# Fitting a minibinder to a CinA domain

An arginine sits on a strand of the CinA C-terminal domain-containing protein from Spirochaetaceae, flanked by tyrosines and an aspartate, with a helix running alongside. That strand and helix formed the site for an 86-residue helical minibinder. Every structure and binding outcome here was computed, and none was measured.

Target sequence: MSLDNVQSLIDLCRGKKIRIVTAESCTGGLIGGALTDLSGSSDIFWGGFLTYANEAKSAILGVSEDTLETKGAVSEEVVRQMLDAALVKSGTELSIAVSGVAGPGGGTPEKPVGTVWIGVALKGYAYDIRKYLFDGNRQFVREKTVLTAVKMAENIILNDSCLDSK

Starting binder: MTLEELEQELREEFERALAAVYARFGLEPPSGGFEEIVAAVDAGGTNFQRPDEAQLTDREMAELTVYNVFASRLQRLREEYAAAQQ

Structure prediction before any mutation:
Amino acid sequence: MSLDNVQSLIDLCRGKKIRIVTAESCTGGLIGGALTDLSGSSDIFWGGFLTYANEAKSAILGVSEDTLETKGAVSEEVVRQMLDAALVKSGTELSIAVSGVAGPGGGTPEKPVGTVWIGVALKGYAYDIRKYLFDGNRQFVREKTVLTAVKMAENIILNDSCLDSK
Amino acid sequence: MTLEELEQELREEFERALAAVYARFGLEPPSGGFEEIVAAVDAGGTNFQRPDEAQLTDREMAELTVYNVFASRLQRLREEYAAAQQ
């Protein structure tokens, strides 16, 4: 896992007074782990929610049981609900949410192993929610998810910042 | 403001955001792109996904963020404008 990418996100958030909340499923807490692996992250990382089971998503984050049943946990709408709930419960500015099939089991033809929905939301601005199909074993899928989420978080902040000069 | 004027402001923001991404990588931005966003929103979608997103360069990832963000913002703008006309 690249420390340079994580440090860049932390520095950007610190400079803009943005705090991060996470809502993790398939990564098992690894995004929060990456953020806390570097000293001095406590001023920008609020914390996170580890909602691995569907019941945890509904009980902890209020993800719609109907959405879980009709779209499945690995879906754009579930990730959107995770992003929103995390922001509301934390009162922070940036949320990161992930839901996917890390493997080796659990895949279907529609959502094969390596399928991960990754989302970021910047409060009062926008969302960026994307589906990825990562190659490799369980460890590699989880690690690519963390790296990708960190890059997406940095990009949405930079996107918002370029509009402030208007 | 009219819807046309609001969408023109959003187009100008998109152009600045896209140019800023390309500038970070030392490149000239392409012309156009907002027309693709309009077409996607007209078709009922806001999620720009490229066929091979797992192999995107850093510049391509940043550019995709611009497209996804502005598609979402255009859709919201149109919904809010329509609601205000009710």

In the starting model, the binder's third helix lay against the arginine, R130, and its surroundings. The preceding loop reached the target's K131 and Y132, while the first helix met C162 and L163. A script chose the changes, applying each trial to the parent, the best design up to that point. All changes were made in the binder.

## 1. L56Y and N68L

The binder's loop residue L56 grazed the target's R130, and N68, in the third helix, hydrogen-bonded to the target's D128. The double change was predicted to bind worse. Y56 found no steady contact, while L68 rested against D128 and R130. Leucine cannot donate a side-chain hydrogen bond to aspartate, a plausible cost, although the two changes were not separated.

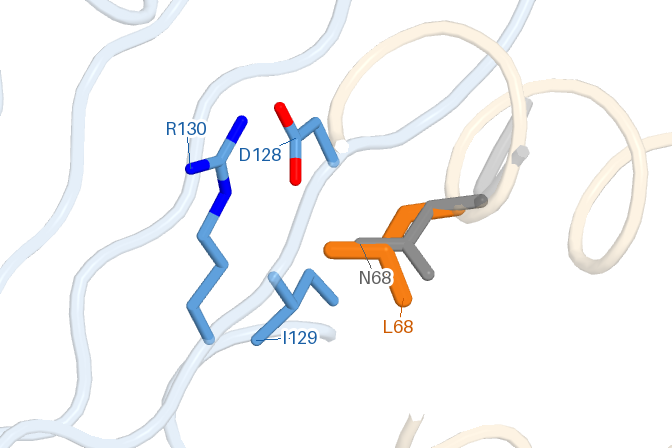
N68L beside the target's D128, I129 and R130, with the old side chain gray, the new one orange and target residues blue. Only one of the repeated predictions is pictured each time, with dashes for its possible hydrogen bonds; the description keeps to bonds found in a majority of the models.

## 2. R24K

R24, in the binder's first helix, only brushed the target's N155 and L158. Lysine ranked lower. It kept the positive charge and a faint touch on L158, but elsewhere the binder's Q49 lost its packing and hydrogen bond with the target's K131. The contacts do not explain how the effect traveled that far.

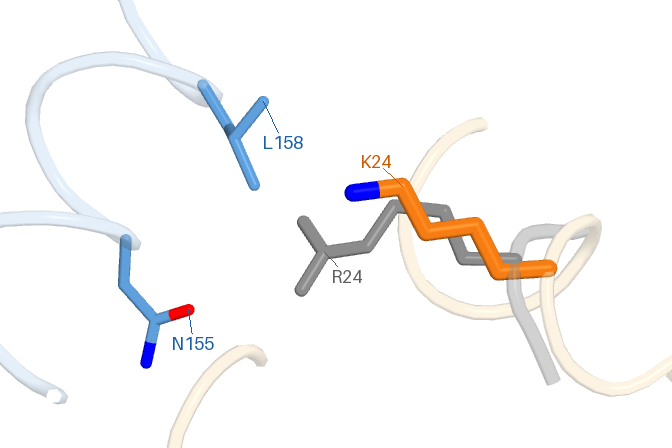
R24K with the target's N155 and L158.

## 3. L64W and V66Y

Both positions lie in the third helix, where L64 leaned on the target's R130 and V66 made glancing contact with N159. The variant was far less likely to bind, by the model, and could not be placed reliably on the target. Two large aromatic rings may have overcrowded the interface, though either could have been responsible.

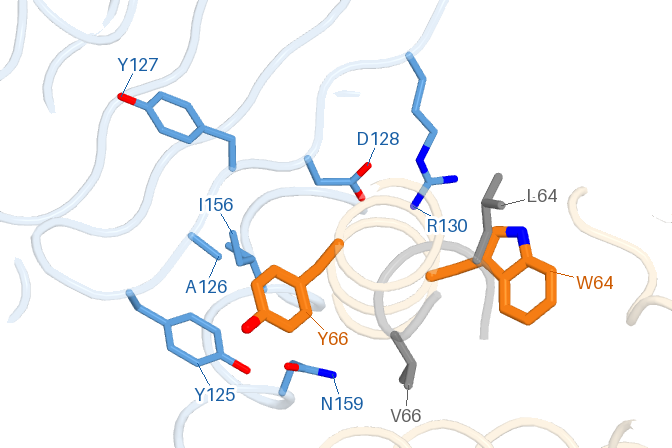
L64W and V66Y laid onto the parent's pose, near target residues including D128, R130, I156 and N159.

## 4. A17P and V66L

A17, in the first helix, lightly touched the target's N159, C162 and L163, and V66 skimmed N159. This pair underperformed in silico. Both new residues made firmer contact, P17 with C162 and L163, and L66 with N159, while the binder's V69 left the target's Y125. Proline lacks the backbone NH that a helix needs, so strain may have outweighed the added packing, but leucine could also have contributed.

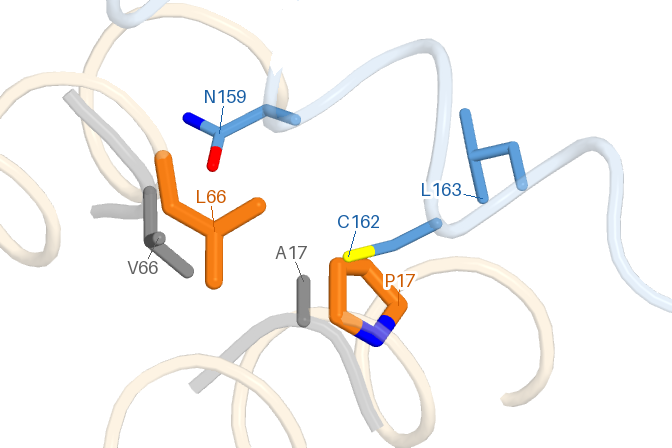
A17P and V66L with the target's N159, C162 and L163.

## 5. R16N

R16, also in the first helix, had no lasting contact with the target. With asparagine there, the design ranked about level with the parent and was not kept. N16 found no partner either, suggesting that neither length nor charge mattered much here.

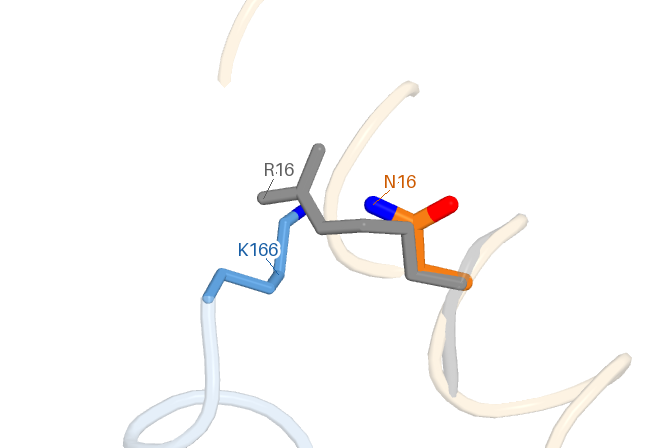
R16N with the target's K166.

## 6. D58W

Early in the third helix, D58 formed a salt bridge with the target's K151. Tryptophan was predicted to bind far worse, and the model gave no dependable arrangement of the complex. The change removed a negative charge facing a lysine and inserted a bulky ring. Lost attraction, crowding or both could account for the drop.

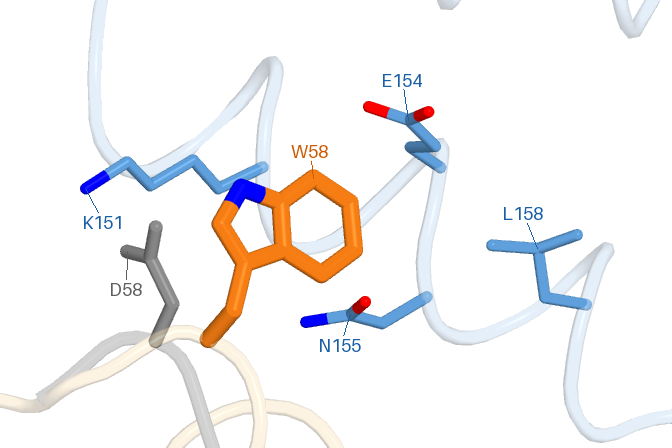
D58W with the target's K151, E154, N155 and L158.

## 7. M61F

M61, a turn further along, lay against the target's K151 and hydrogen-bonded to R130 through its backbone. Phenylalanine outperformed it in silico, and this design became the parent.

F61 kept the backbone bond and packed against the target's R130, T148, K151 and M152. Arginine and lysine have long hydrocarbon stems, which can join methionine in lining a pocket, and the rigid ring probably filled that space better than a flexible chain. Further along the helix, the binder's V69 and S72 gained hydrogen bonds to the backbone of the target's Y127, although E13 slipped off L163 and V69 off Y125.

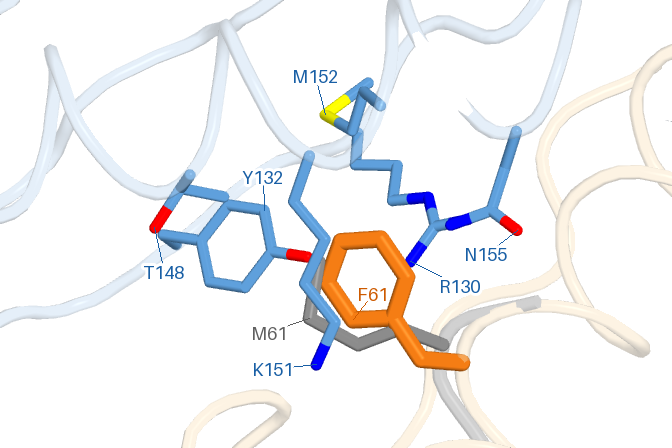
M61F among the target's R130, Y132, T148, K151, M152 and N155.

## 8. V69L

In the new parent, V69 of the third helix touched the target's I156 and shared a backbone hydrogen bond with Y127. The move to leucine was expected to hurt. L69 packed on A126 and I156, but the bond was gone. Its longer side chain may have nudged the helix away from its close fit against the strand.

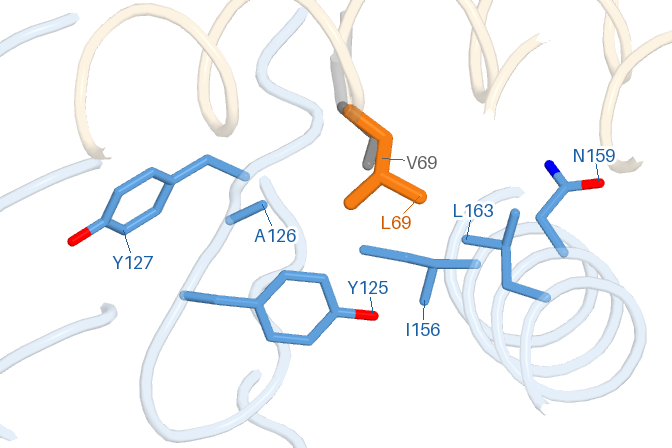
V69L near target residues including A126, Y127 and I156.

## 9. N47V and E53V

In the binder's loop, N47 lay on the target's W117, while E53 both packed against Y132 and hydrogen-bonded to it. The design with two valines was predicted to bind better and took over as parent.

V47 reached the target's E76 and I129 as well as W117, and V53 stayed on Y132 without the hydrogen bond. Nearby, the binder's T46 bonded to the target's R80 and A54 settled on F134. V69 regained Y125 but lost its bond to Y127. A small nonpolar side chain should suit tryptophan and isoleucine, which makes V47 an appealing explanation, but neither valine was tested alone.

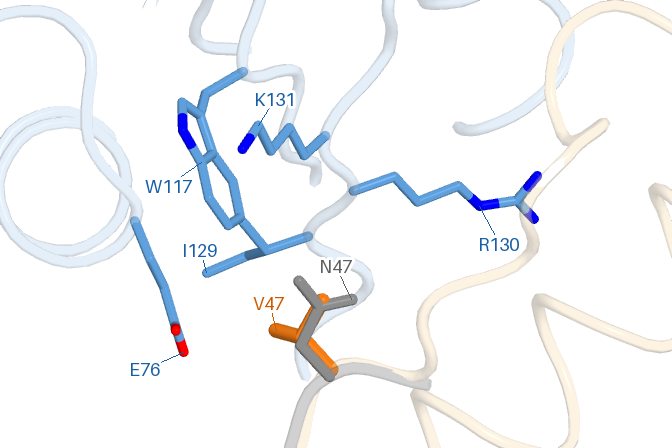
N47V with the target's E76, W117, I129, R130 and K131.

## 10. T65L

T65, in the middle of the third helix, hydrogen-bonded to the target's D128 and R130 and nestled against D128, N155 and I156. Leucine ranked far lower, with no trustworthy bound structure. Threonine offers a hydroxyl for polar partners and a methyl for packing, all in little space. Leucine probably failed by being both larger and unable to make those side-chain bonds.

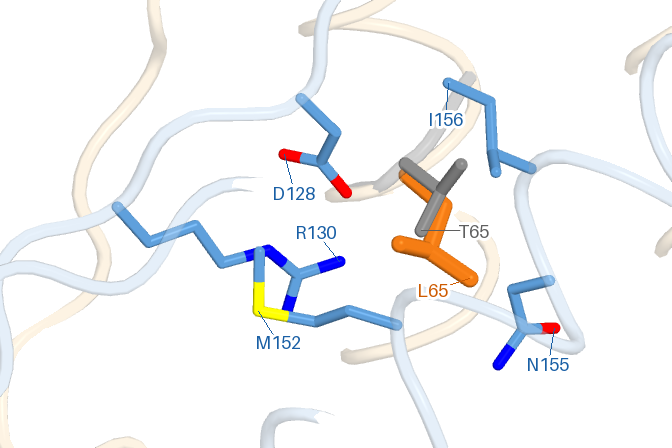
T65L laid onto the parent's pose, among the target's D128, R130, M152, N155 and I156.

## 11. V53Q

The loop's recently added V53 rested on the target's Y132. With glutamine, the design was more likely to bind, by the model, and it was carried forward as the parent. Q53 preserved the packing and added a hydrogen bond to the backbone of the target's K131. Its length and amide tip seem to have let it cover the ring while also satisfying a polar group on the strand.

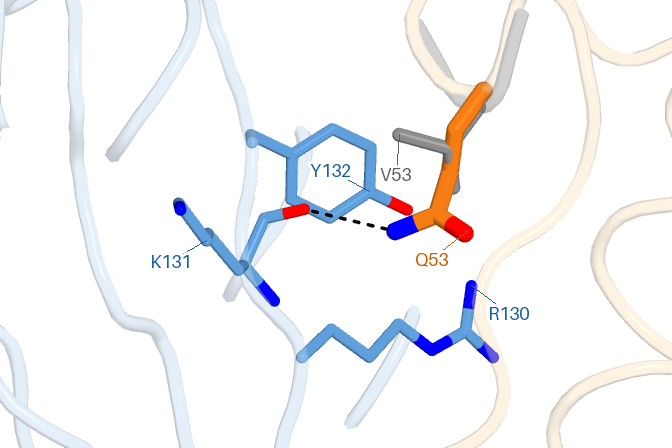
V53Q with the target's R130, K131 and Y132.

## 12. R16M and T65I

By now R16 grazed the target's L163, and T65 still held its bonds to D128 and R130. The combination underperformed in silico by a wide margin. M16 packed on L163 and I65 on D128, M152, N155 and I156, but the hydrogen bonds at position 65 vanished. The binder's V47 also lost the target's W117 and I129.

Isoleucine is branched like threonine but has no hydroxyl. Given the earlier leucine result, that missing group is the likeliest cause, although R16M cannot be cleared.

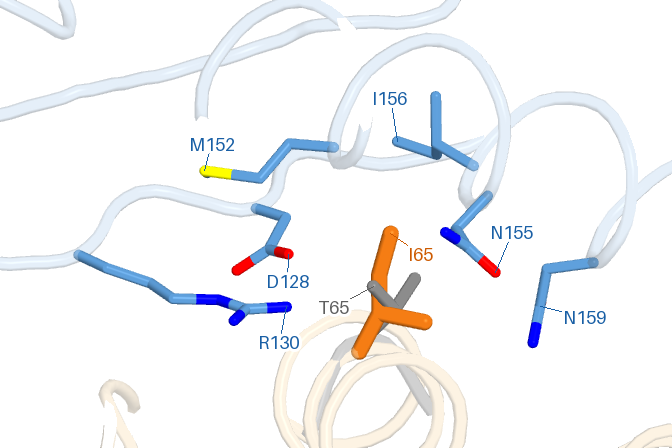
T65I among target residues including D128, R130, M152, N155 and I156.

## 13. Q53M and V69L

The loop's Q53 bonded to the target's K131 backbone and lay on Y132, while V69 sat against Y125, A126 and I156. Together the changes were predicted to bind worse. M53 touched R130 and Y132 but lacked the hydrogen bond. L69 kept A126 and exchanged its other partners for D160, an awkward charged neighbor for leucine. Both changes may have cost something, since leucine had already ranked lower alone.

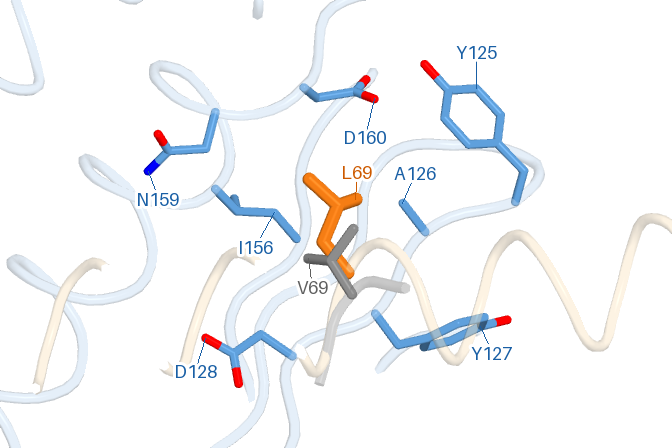
V69L near target residues including Y125, A126, I156 and D160.

## 14. Q49E

Q49, in the loop, hydrogen-bonded to the backbone of the target's K131. Glutamate left the ranking essentially unchanged, and the parent stayed. E49 only brushed K131, forming no salt bridge, and the binder's T65 lost some packing. The Q49 bond thus appeared dispensable in this parent, perhaps because Q53 held the same stretch of backbone.

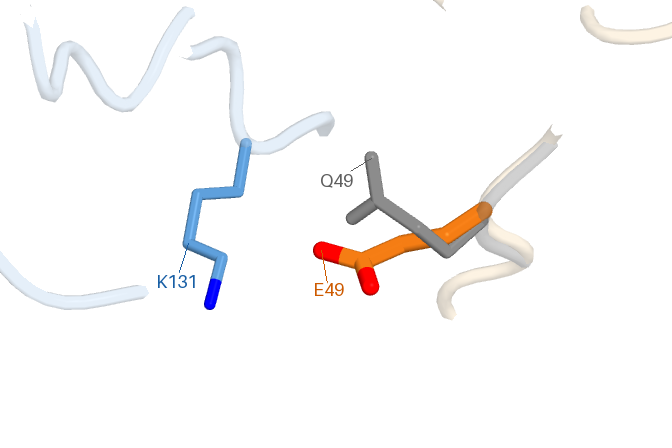
Q49E with the target's K131.

## 15. V66T

V66 of the third helix was barely in contact with the target's N159. Threonine was expected neither to help nor to hurt, and was not adopted. Its hydroxyl bonded to N159, while the binder's E13 and T65 lost packing on L163 and D128, respectively. Those losses may have offset the gain, or the new bond may simply have replaced one to water.

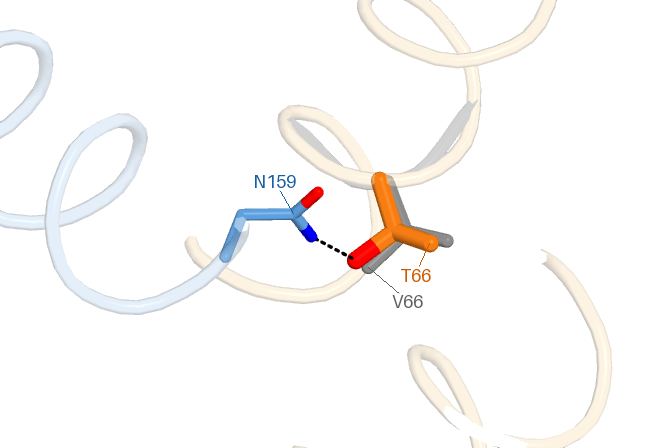
V66T with the target's N159.

## 16. A62Q

A62, in the same helix, skimmed the target's N155. Glutamine performed about equally in silico, so alanine remained. Q62 made no closer contact despite its length, which suggests that it had room to point toward solvent. The binder's F61 picked up N155, while T65 lost packing on D128 and I156.

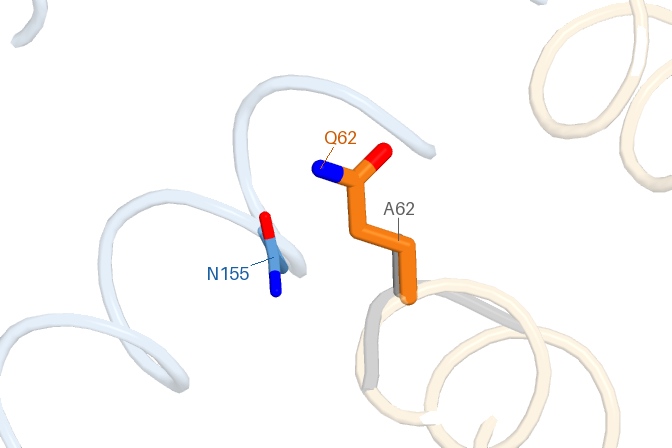
A62Q with the target's N155.

## 17. R16H

In the first helix, R16 still had just a faint touch on the target's L163. Histidine was predicted to bind about as well, and the parent was retained. H16 made no steady contact, which, like the asparagine result, pointed to a tolerant position at the rim.

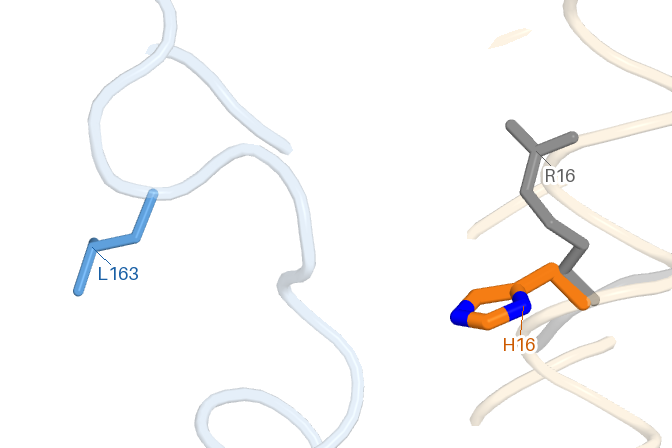
R16H with the target's L163.

## 18. F61Y and N68D

F61 occupied the pocket formed by the target's R130, T148, K151 and M152, and N68 bonded to and packed against D128. The variant ranked far below the parent, and its position on the target was uncertain. Tyrosine may have pushed a hydroxyl into a snug pocket, while aspartate would have set a negative charge against D128. The trial could not distinguish these explanations.

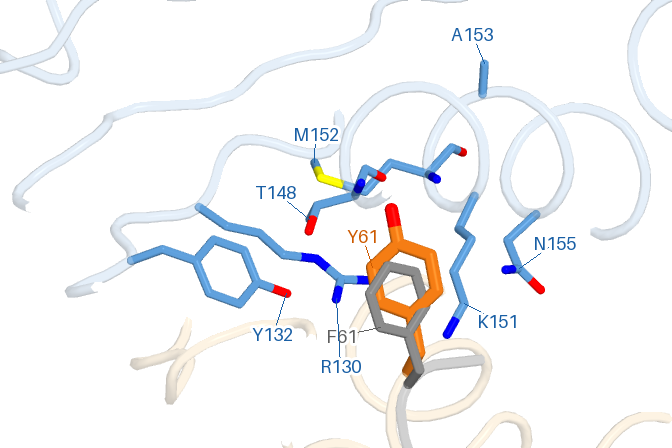
F61Y laid onto the parent's pose, among target residues including R130, T148, K151 and M152.

## What this target wants

The best design came from trial 11 and differed from the start by N47V, E53Q and M61F. It was predicted to bind far better than the starting binder, with a confidently modeled interface.

Final binder: MTLEELEQELREEFERALAAVYARFGLEPPSGGFEEIVAAVDAGGTVFQRPDQAQLTDREFAELTVYNVFASRLQRLREEYAAAQQ

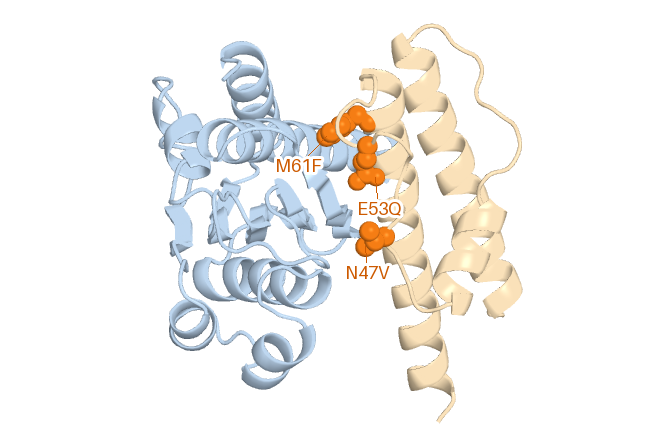
The final complex, with the target pale blue, the binder pale orange and the side chains that differ from the start shown as orange spheres.

The predictions favor a third helix that matches polar and nonpolar partners closely. Binder position 58 suits an acid facing the target's K151, and 61 a phenylalanine between R130 and M152. Position 65 suits a small hydroxyl-bearing residue that bonds to D128 and R130, and 69 a compact valine against Y125, A126 and I156. A neutral hydrogen-bond donor at 68, facing D128, also looks useful, although it was only changed in pairs.

In the loop, the models favor glutamine at 53, covering the target's Y132 and bonding to the K131 backbone. With less certainty, they favor a small hydrophobic residue at 47, against W117 and I129. Positions 16, 49, 62 and 66 accepted certain polar replacements with no predicted gain.

The predictions argue against hydrophobic replacements at 58 or 65, leucine at 69 and lysine at 24. Paired changes also cast doubt on large rings at 64 and 66, tyrosine at 61, an acid at 68 and proline in the first helix. Extra packing looked most useful when it left the central hydrogen bonds and salt bridge intact.